# Mutations at the interface of an antibody Fv with a Rieske domain-containing protein

The target was a Rieske domain-containing protein with the sequence: MFYVCKLDDLEIGDSIKLEQYKPPIAVIRGESGQVYAIDDTCTHAEASFCDGFVEGDTVECPLHMSVFCLKTGAPDNPPAIKAVATHIVNIKDGDVFIEVQR

The starting Fv, numbered sequentially along each chain, was: VH: EVQLVQSGAEVKKPGASVKVSCKASGYTFTNVYLHWVRQAPGQGLEWIGGIKTGSGQTKYRRKFQGRVTMTADTSTSTVYMELSSLRSEDTAVYYCTRWSITDDGDTTAYWGQGTLVTVSS VL: DVQVTQSPSSLSASVGDRVTITCRSSQSLLDSDGDNVLSWYLHKPGKAPQLLIYGASDRASGVPDRFSGSGSGTDFTLTISSLQPEDFATYYCLQLLEPPDTFGQGTKVEIK

Nothing was measured in the laboratory: every structure and every effect on binding was a computational prediction.

## Heavy CDR-H3 beside the target's proline-rich loop

The predicted affinity of the heavy G105V variant decreased relative to the starting design, which served as the first parent. Heavy G105 had only grazed target I81, and with valine in its place the complex could not be modelled reliably. So marginal a contact did not explain the loss, although a branched residue may have disfavored a loop conformation open to glycine.

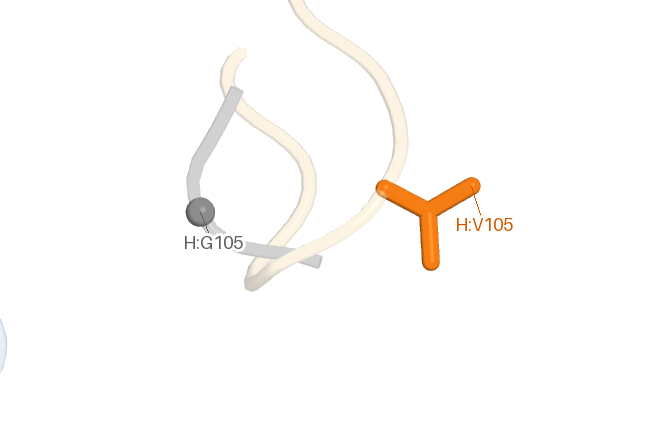
Heavy G105V laid onto the parent's pose, with the old residue in gray and the new in orange; target residues, blue in close-ups, are too distant to appear here. In every panel, a dashed line is a polar contact in that particular model; the text follows the consensus of the predictions, so the two can differ.

Modelled binding strength for heavy S100F seemed level with the parent. The serine lay at the fringe of target D76, N77 and P78, and the phenylalanine only brushed D76. The ring apparently found no surface against which to bury itself, and serine was retained.

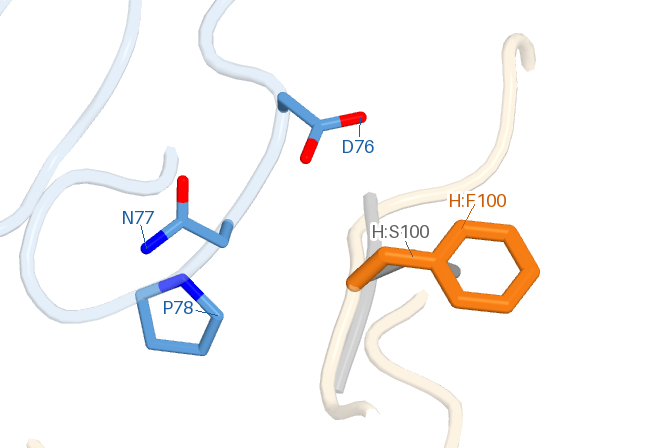
Heavy S100F with target D76, N77 and P78.

## CDR-L3 and the heavy-chain loops

Light P99D, in CDR-L3, counted as a setback for predicted binding. The proline had rested against target M65, whereas the aspartate variant had no dependable pose. Replacing a rigid, nonpolar ring with a carboxylate plausibly both loosened the loop and deprived the methionine of a suitable neighbor.

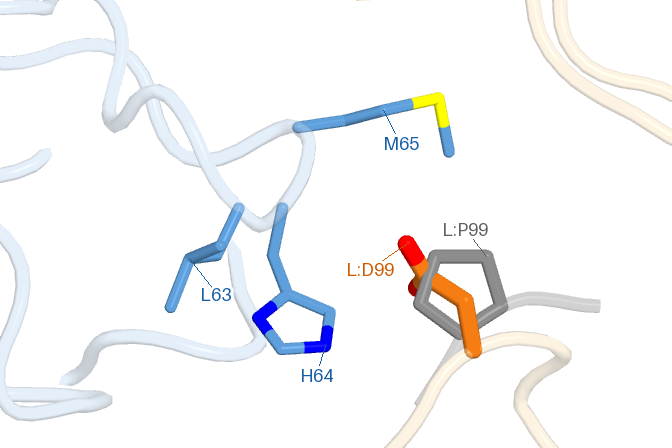
Light P99D with target L63, H64 and M65.

Computed affinity fell with heavy G54Y, in CDR-H2. The glycine had made glancing contact with target E55, and the variant could not be placed on the target with confidence. There may have been too little room for an aromatic ring, or the loop may have needed the backbone freedom of glycine.

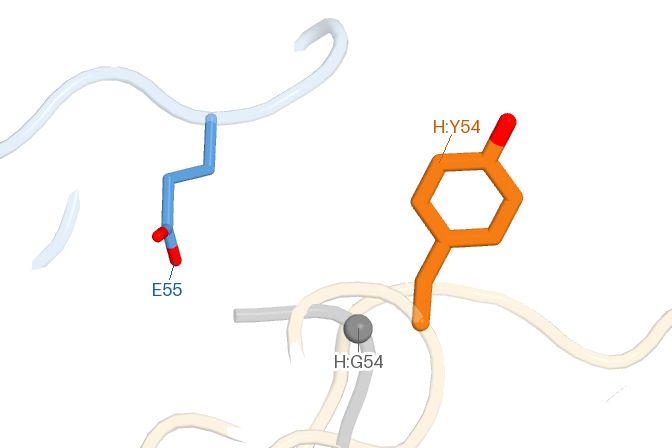
Heavy G54Y with target E55.

Predicted binding for light E98Y appeared weaker than for the parent. This CDR-L3 glutamate had lain against target H64 and formed a hydrogen bond with it. The tyrosine variant yielded no reliable complex, leaving it unclear whether the lost bond or the added bulk was responsible.

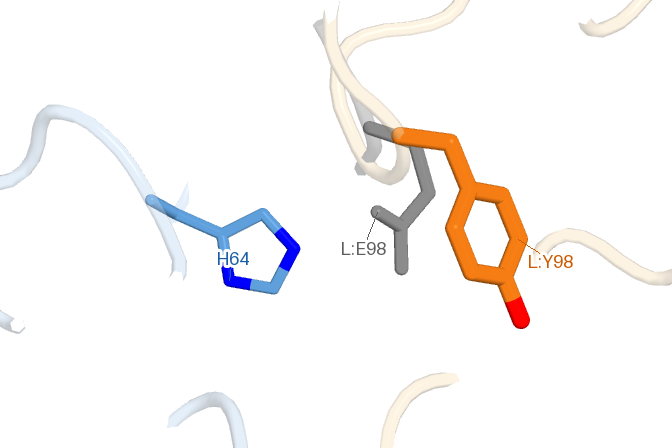
Light E98Y with target H64.

Heavy I101L combined with light L96E was judged unfavorable for predicted binding. In CDR-H3, heavy I101 had nestled among target P75, D76, N77, P78 and I81, with a main-chain hydrogen bond to D76, while light L96 in CDR-L3 leaned on target P78. The variant's pose was uncertain. Altered branching could have spoiled a close fit, and a charge could have been poorly tolerated beside proline, but the effects were not separable. The starting design remained the parent.

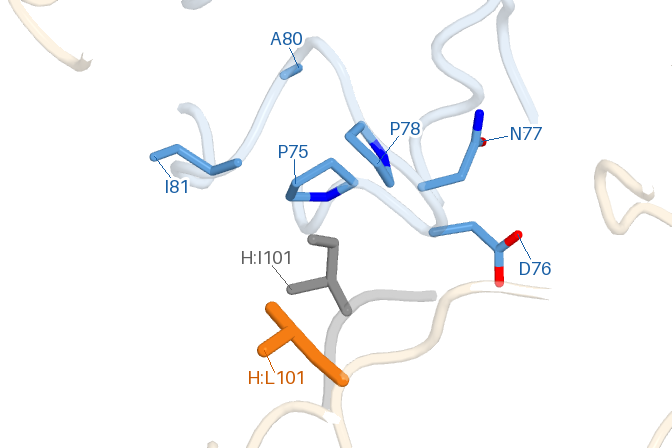
Heavy I101L laid onto the parent's pose, with target P75, D76, N77, P78, A80 and I81.

## CDR-H2 and the acidic strands

The heavy Q57R variant's predicted affinity for the target increased. Glutamine had scarcely reached target E60, whereas arginine formed salt bridges with target E55 and E60 and lay against F53. Nearby, heavy K52 gained packing against target E55, and heavy S55 lost its backbone hydrogen bond to that residue. A long, positively charged side chain probably suited these strands because it could meet the carboxylates and the aromatic ring together. This variant became the parent.

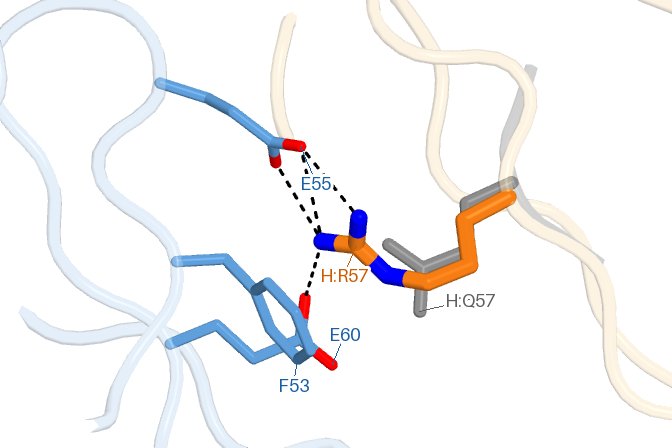
Heavy Q57R with target F53, E55 and E60.

Computed binding strength for heavy K52R seemed similar to that of the new parent. Arginine preserved the lysine's salt bridges to target E55 and E60 and its packing against E55 and V67, and added a hydrogen bond to target T58. Heavy S55 regained its backbone bond to target E55, but heavy R57 lost its salt bridge there. The gains and the loss may have cancelled, and lysine was kept.

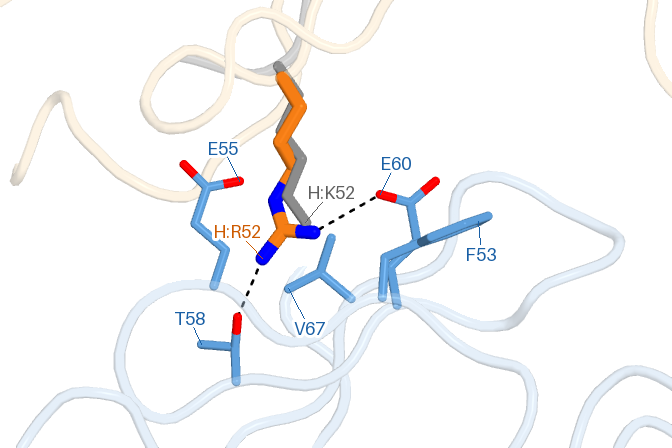
Heavy K52R with target F53, E55, T58, E60 and V67.

## The target loops around H44, H64 and P78

Light D31H together with light E98T was best described as neutral for predicted binding. In CDR-L1, histidine kept the aspartate's contact with target H44 and added hydrogen bonds to the backbone of target T43, H44 and A45. However, light S32 lost its main-chain bond to target H44 and its hold on A45, suggesting that contacts had merely been redistributed. Light T98 only skimmed target H64, which hinted that the earlier tyrosine had suffered more from its bulk than from a missing hydrogen bond. Neither mutation was carried forward.

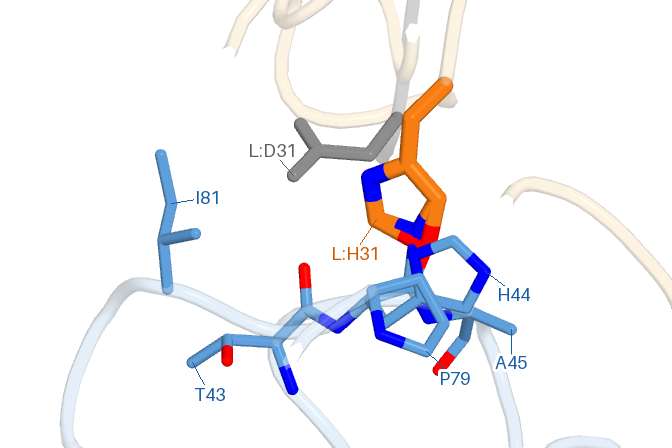
Light D31H with target T43, H44, A45, P79 and I81.

With heavy T107M, predicted affinity increased greatly. The CDR-H3 threonine had been only just within reach of target P78 and I81, whereas methionine packed against P78. Its longer, flexible, nonpolar side chain probably filled space beside the proline ring. The gain came even though light D35 lost its packing against target I81 and light E98 lost its hydrogen bond to target H64. The variant was adopted as the parent.

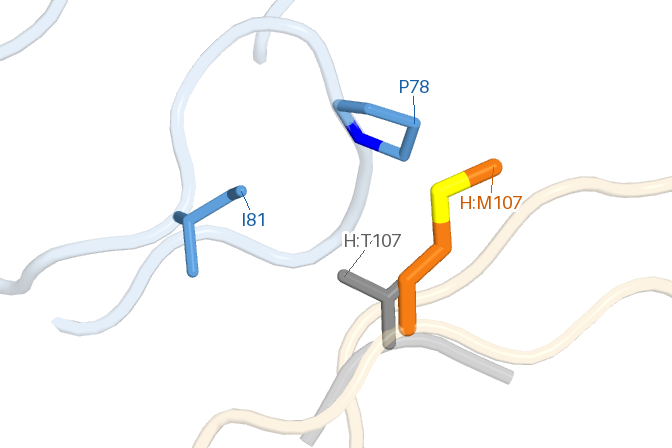
Heavy T107M with target P78 and I81.

Modelled binding for light D31L appeared on a par with the parent. Leucine lay against target H44, as aspartate had. Light S32 and light L97 lost main-chain hydrogen bonds to target H44, and light S32 no longer packed against target A45, so this region seemed tolerant of small rearrangements. Aspartate was retained.

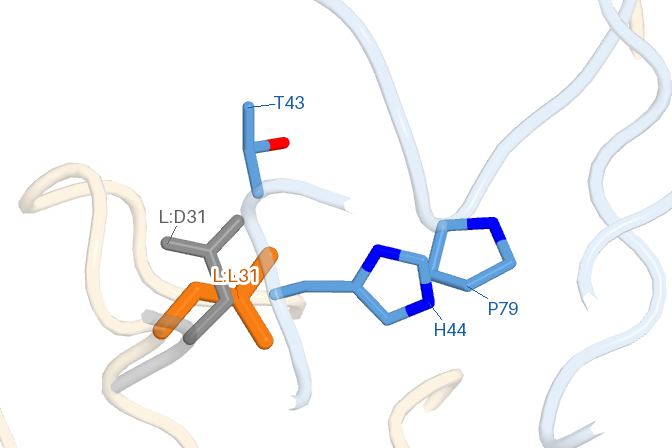
Light D31L with target T43, H44 and P79.

## CDR-H2 and CDR-L1

The reversion heavy R57Q amounted to a loss for predicted binding. The salt bridges to target E55 and E60 and the contact with F53 disappeared, and glutamine made no persistent contact in their place. Arginine thus appeared to remain useful with heavy M107 present, and it was kept.

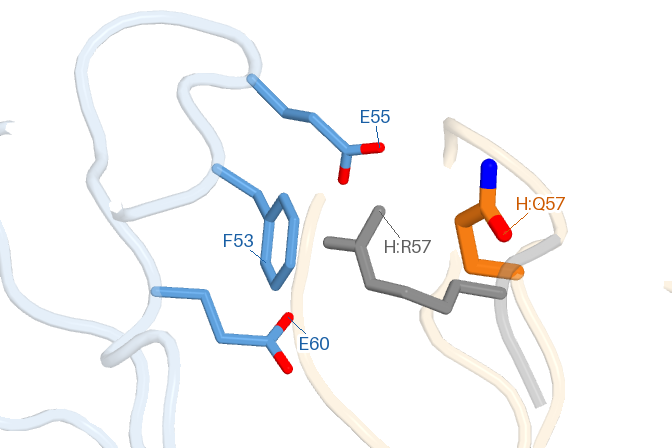
Heavy R57Q with target F53, E55 and E60.

Expected affinity decreased when heavy R57W was paired with light S32Q. Tryptophan only grazed target E60 and could not replace the salt bridges. Light S32 had bonded to the backbone of target T43, H44 and A45; glutamine kept the main-chain bond to H44, bonded to the backbone of target C42 and E46, and lay along H44, A45 and E46. Given the preceding reversion, removal of the arginine was a likely cause, although the glutamine's own effect was unresolved. The pair was set aside.

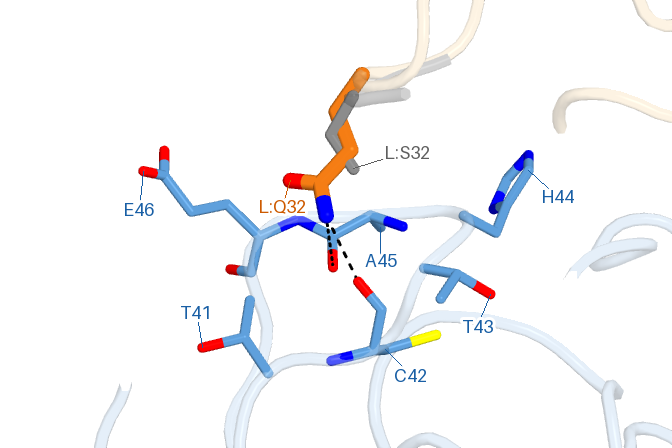
Light S32Q with target T41, C42, T43, H44, A45 and E46.

Predicted binding strength for light D35I seemed about equal to the parent's. The CDR-L1 aspartate had formed a salt bridge with target K82, and isoleucine instead rested against that lysine. Nonpolar contact may have compensated for the ion pair, or the pair may have contributed little. The parent was unchanged.

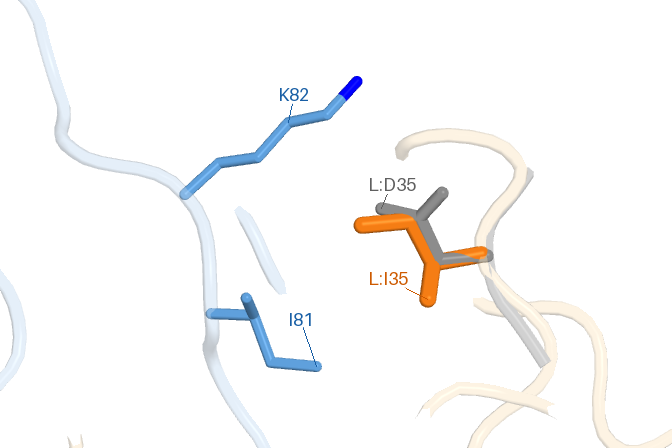
Light D35I with target I81 and K82.

## Contacts spanning the strands, M65 and the proline-rich loop

Heavy K52R with light L96N was judged detrimental to modelled binding. Arginine again kept the lysine's contacts and added a hydrogen bond to target T58, while asparagine gave up the leucine's packing against target P78 and merely brushed P79. Restored hydrogen bonds from heavy S55 to target E55 and from light E98 to target H64, and new contact between light P99 and target H64, did not compensate. Because heavy K52R alone had been neutral in an earlier parent, the loss of nonpolar contact at light position 96 was the likelier explanation. Neither mutation was kept.

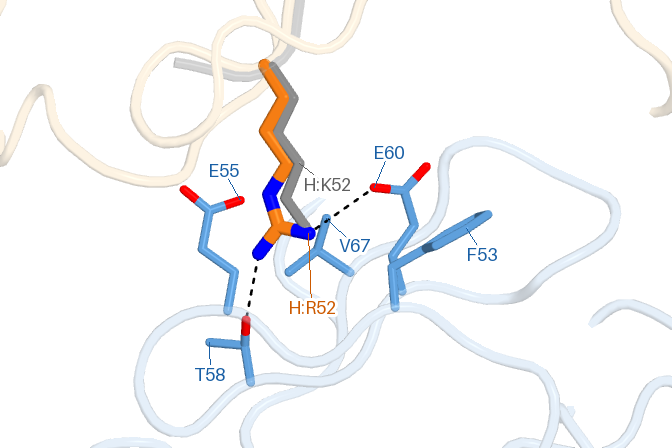
Heavy K52R in the double variant, with target F53, E55, T58, E60 and V67.

Computed affinity rose for the variant carrying heavy V32T and heavy G50T. In CDR-H1, position 32 stayed at the margin of target D76 with either side chain. In CDR-H2, threonine settled against target M65, which glycine had hardly reached. Meanwhile, heavy K52 lost its packing against target V67, heavy S55 its hydrogen bond to target E55, and light L97 its backbone bond to target H44. Better enclosure of the methionine was a plausible source of the gain, but neither mutation was tested alone. Both were carried forward.

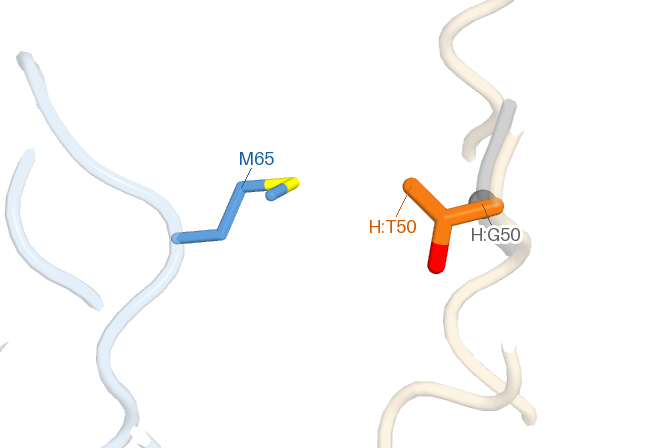
Heavy G50T with target M65.

## The interface as a whole

The best design carried heavy V32T, G50T, Q57R and T107M with an unchanged light chain. It had a confidently modelled interface and was predicted to bind far better than the starting design.

Its sequence was: VH: EVQLVQSGAEVKKPGASVKVSCKASGYTFTNTYLHWVRQAPGQGLEWIGTIKTGSGRTKYRRKFQGRVTMTADTSTSTVYMELSSLRSEDTAVYYCTRWSITDDGDMTAYWGQGTLVTVSS VL: DVQVTQSPSSLSASVGDRVTITCRSSQSLLDSDGDNVLSWYLHKPGKAPQLLIYGASDRASGVPDRFSGSGSGTDFTLTISSLQPEDFATYYCLQLLEPPDTFGQGTKVEIK

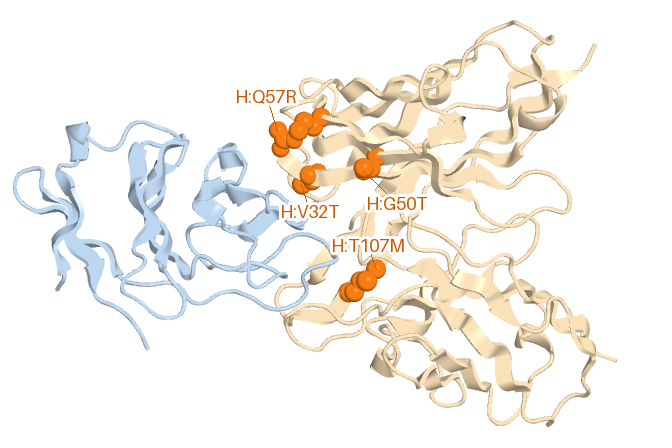
The final complex, with the target in pale blue, the binder in pale orange and the side chains that differ from the start as orange spheres.

The predictions favored positive charge opposite target E55 and E60, supplied by arginine at heavy 57 and lysine or arginine at heavy 52, alongside a hydrogen bond from heavy Y33 to target E60. Around target P78 they favored nonpolar side chains, most clearly methionine at heavy 107, accompanied by heavy W99, heavy I101 and light L96. Heavy R98 and light V37 flanked this cluster at target D76 and P79, respectively. Target M65 was surrounded by heavy Y33, T50 and K59 and light P99, although the threonine was favored only as part of a pair with heavy V32T.

Heavy 100 and light 31 and 35 tolerated the substitutions tried without predicted benefit. The predictions argued against replacing heavy R57 with an uncharged residue, placing bulky side chains at heavy G54, heavy G105 or light E98, and exchanging light P99 for aspartate. On the weaker evidence of paired mutations, they also favored keeping isoleucine at heavy 101 and avoiding polar or charged residues at light 96.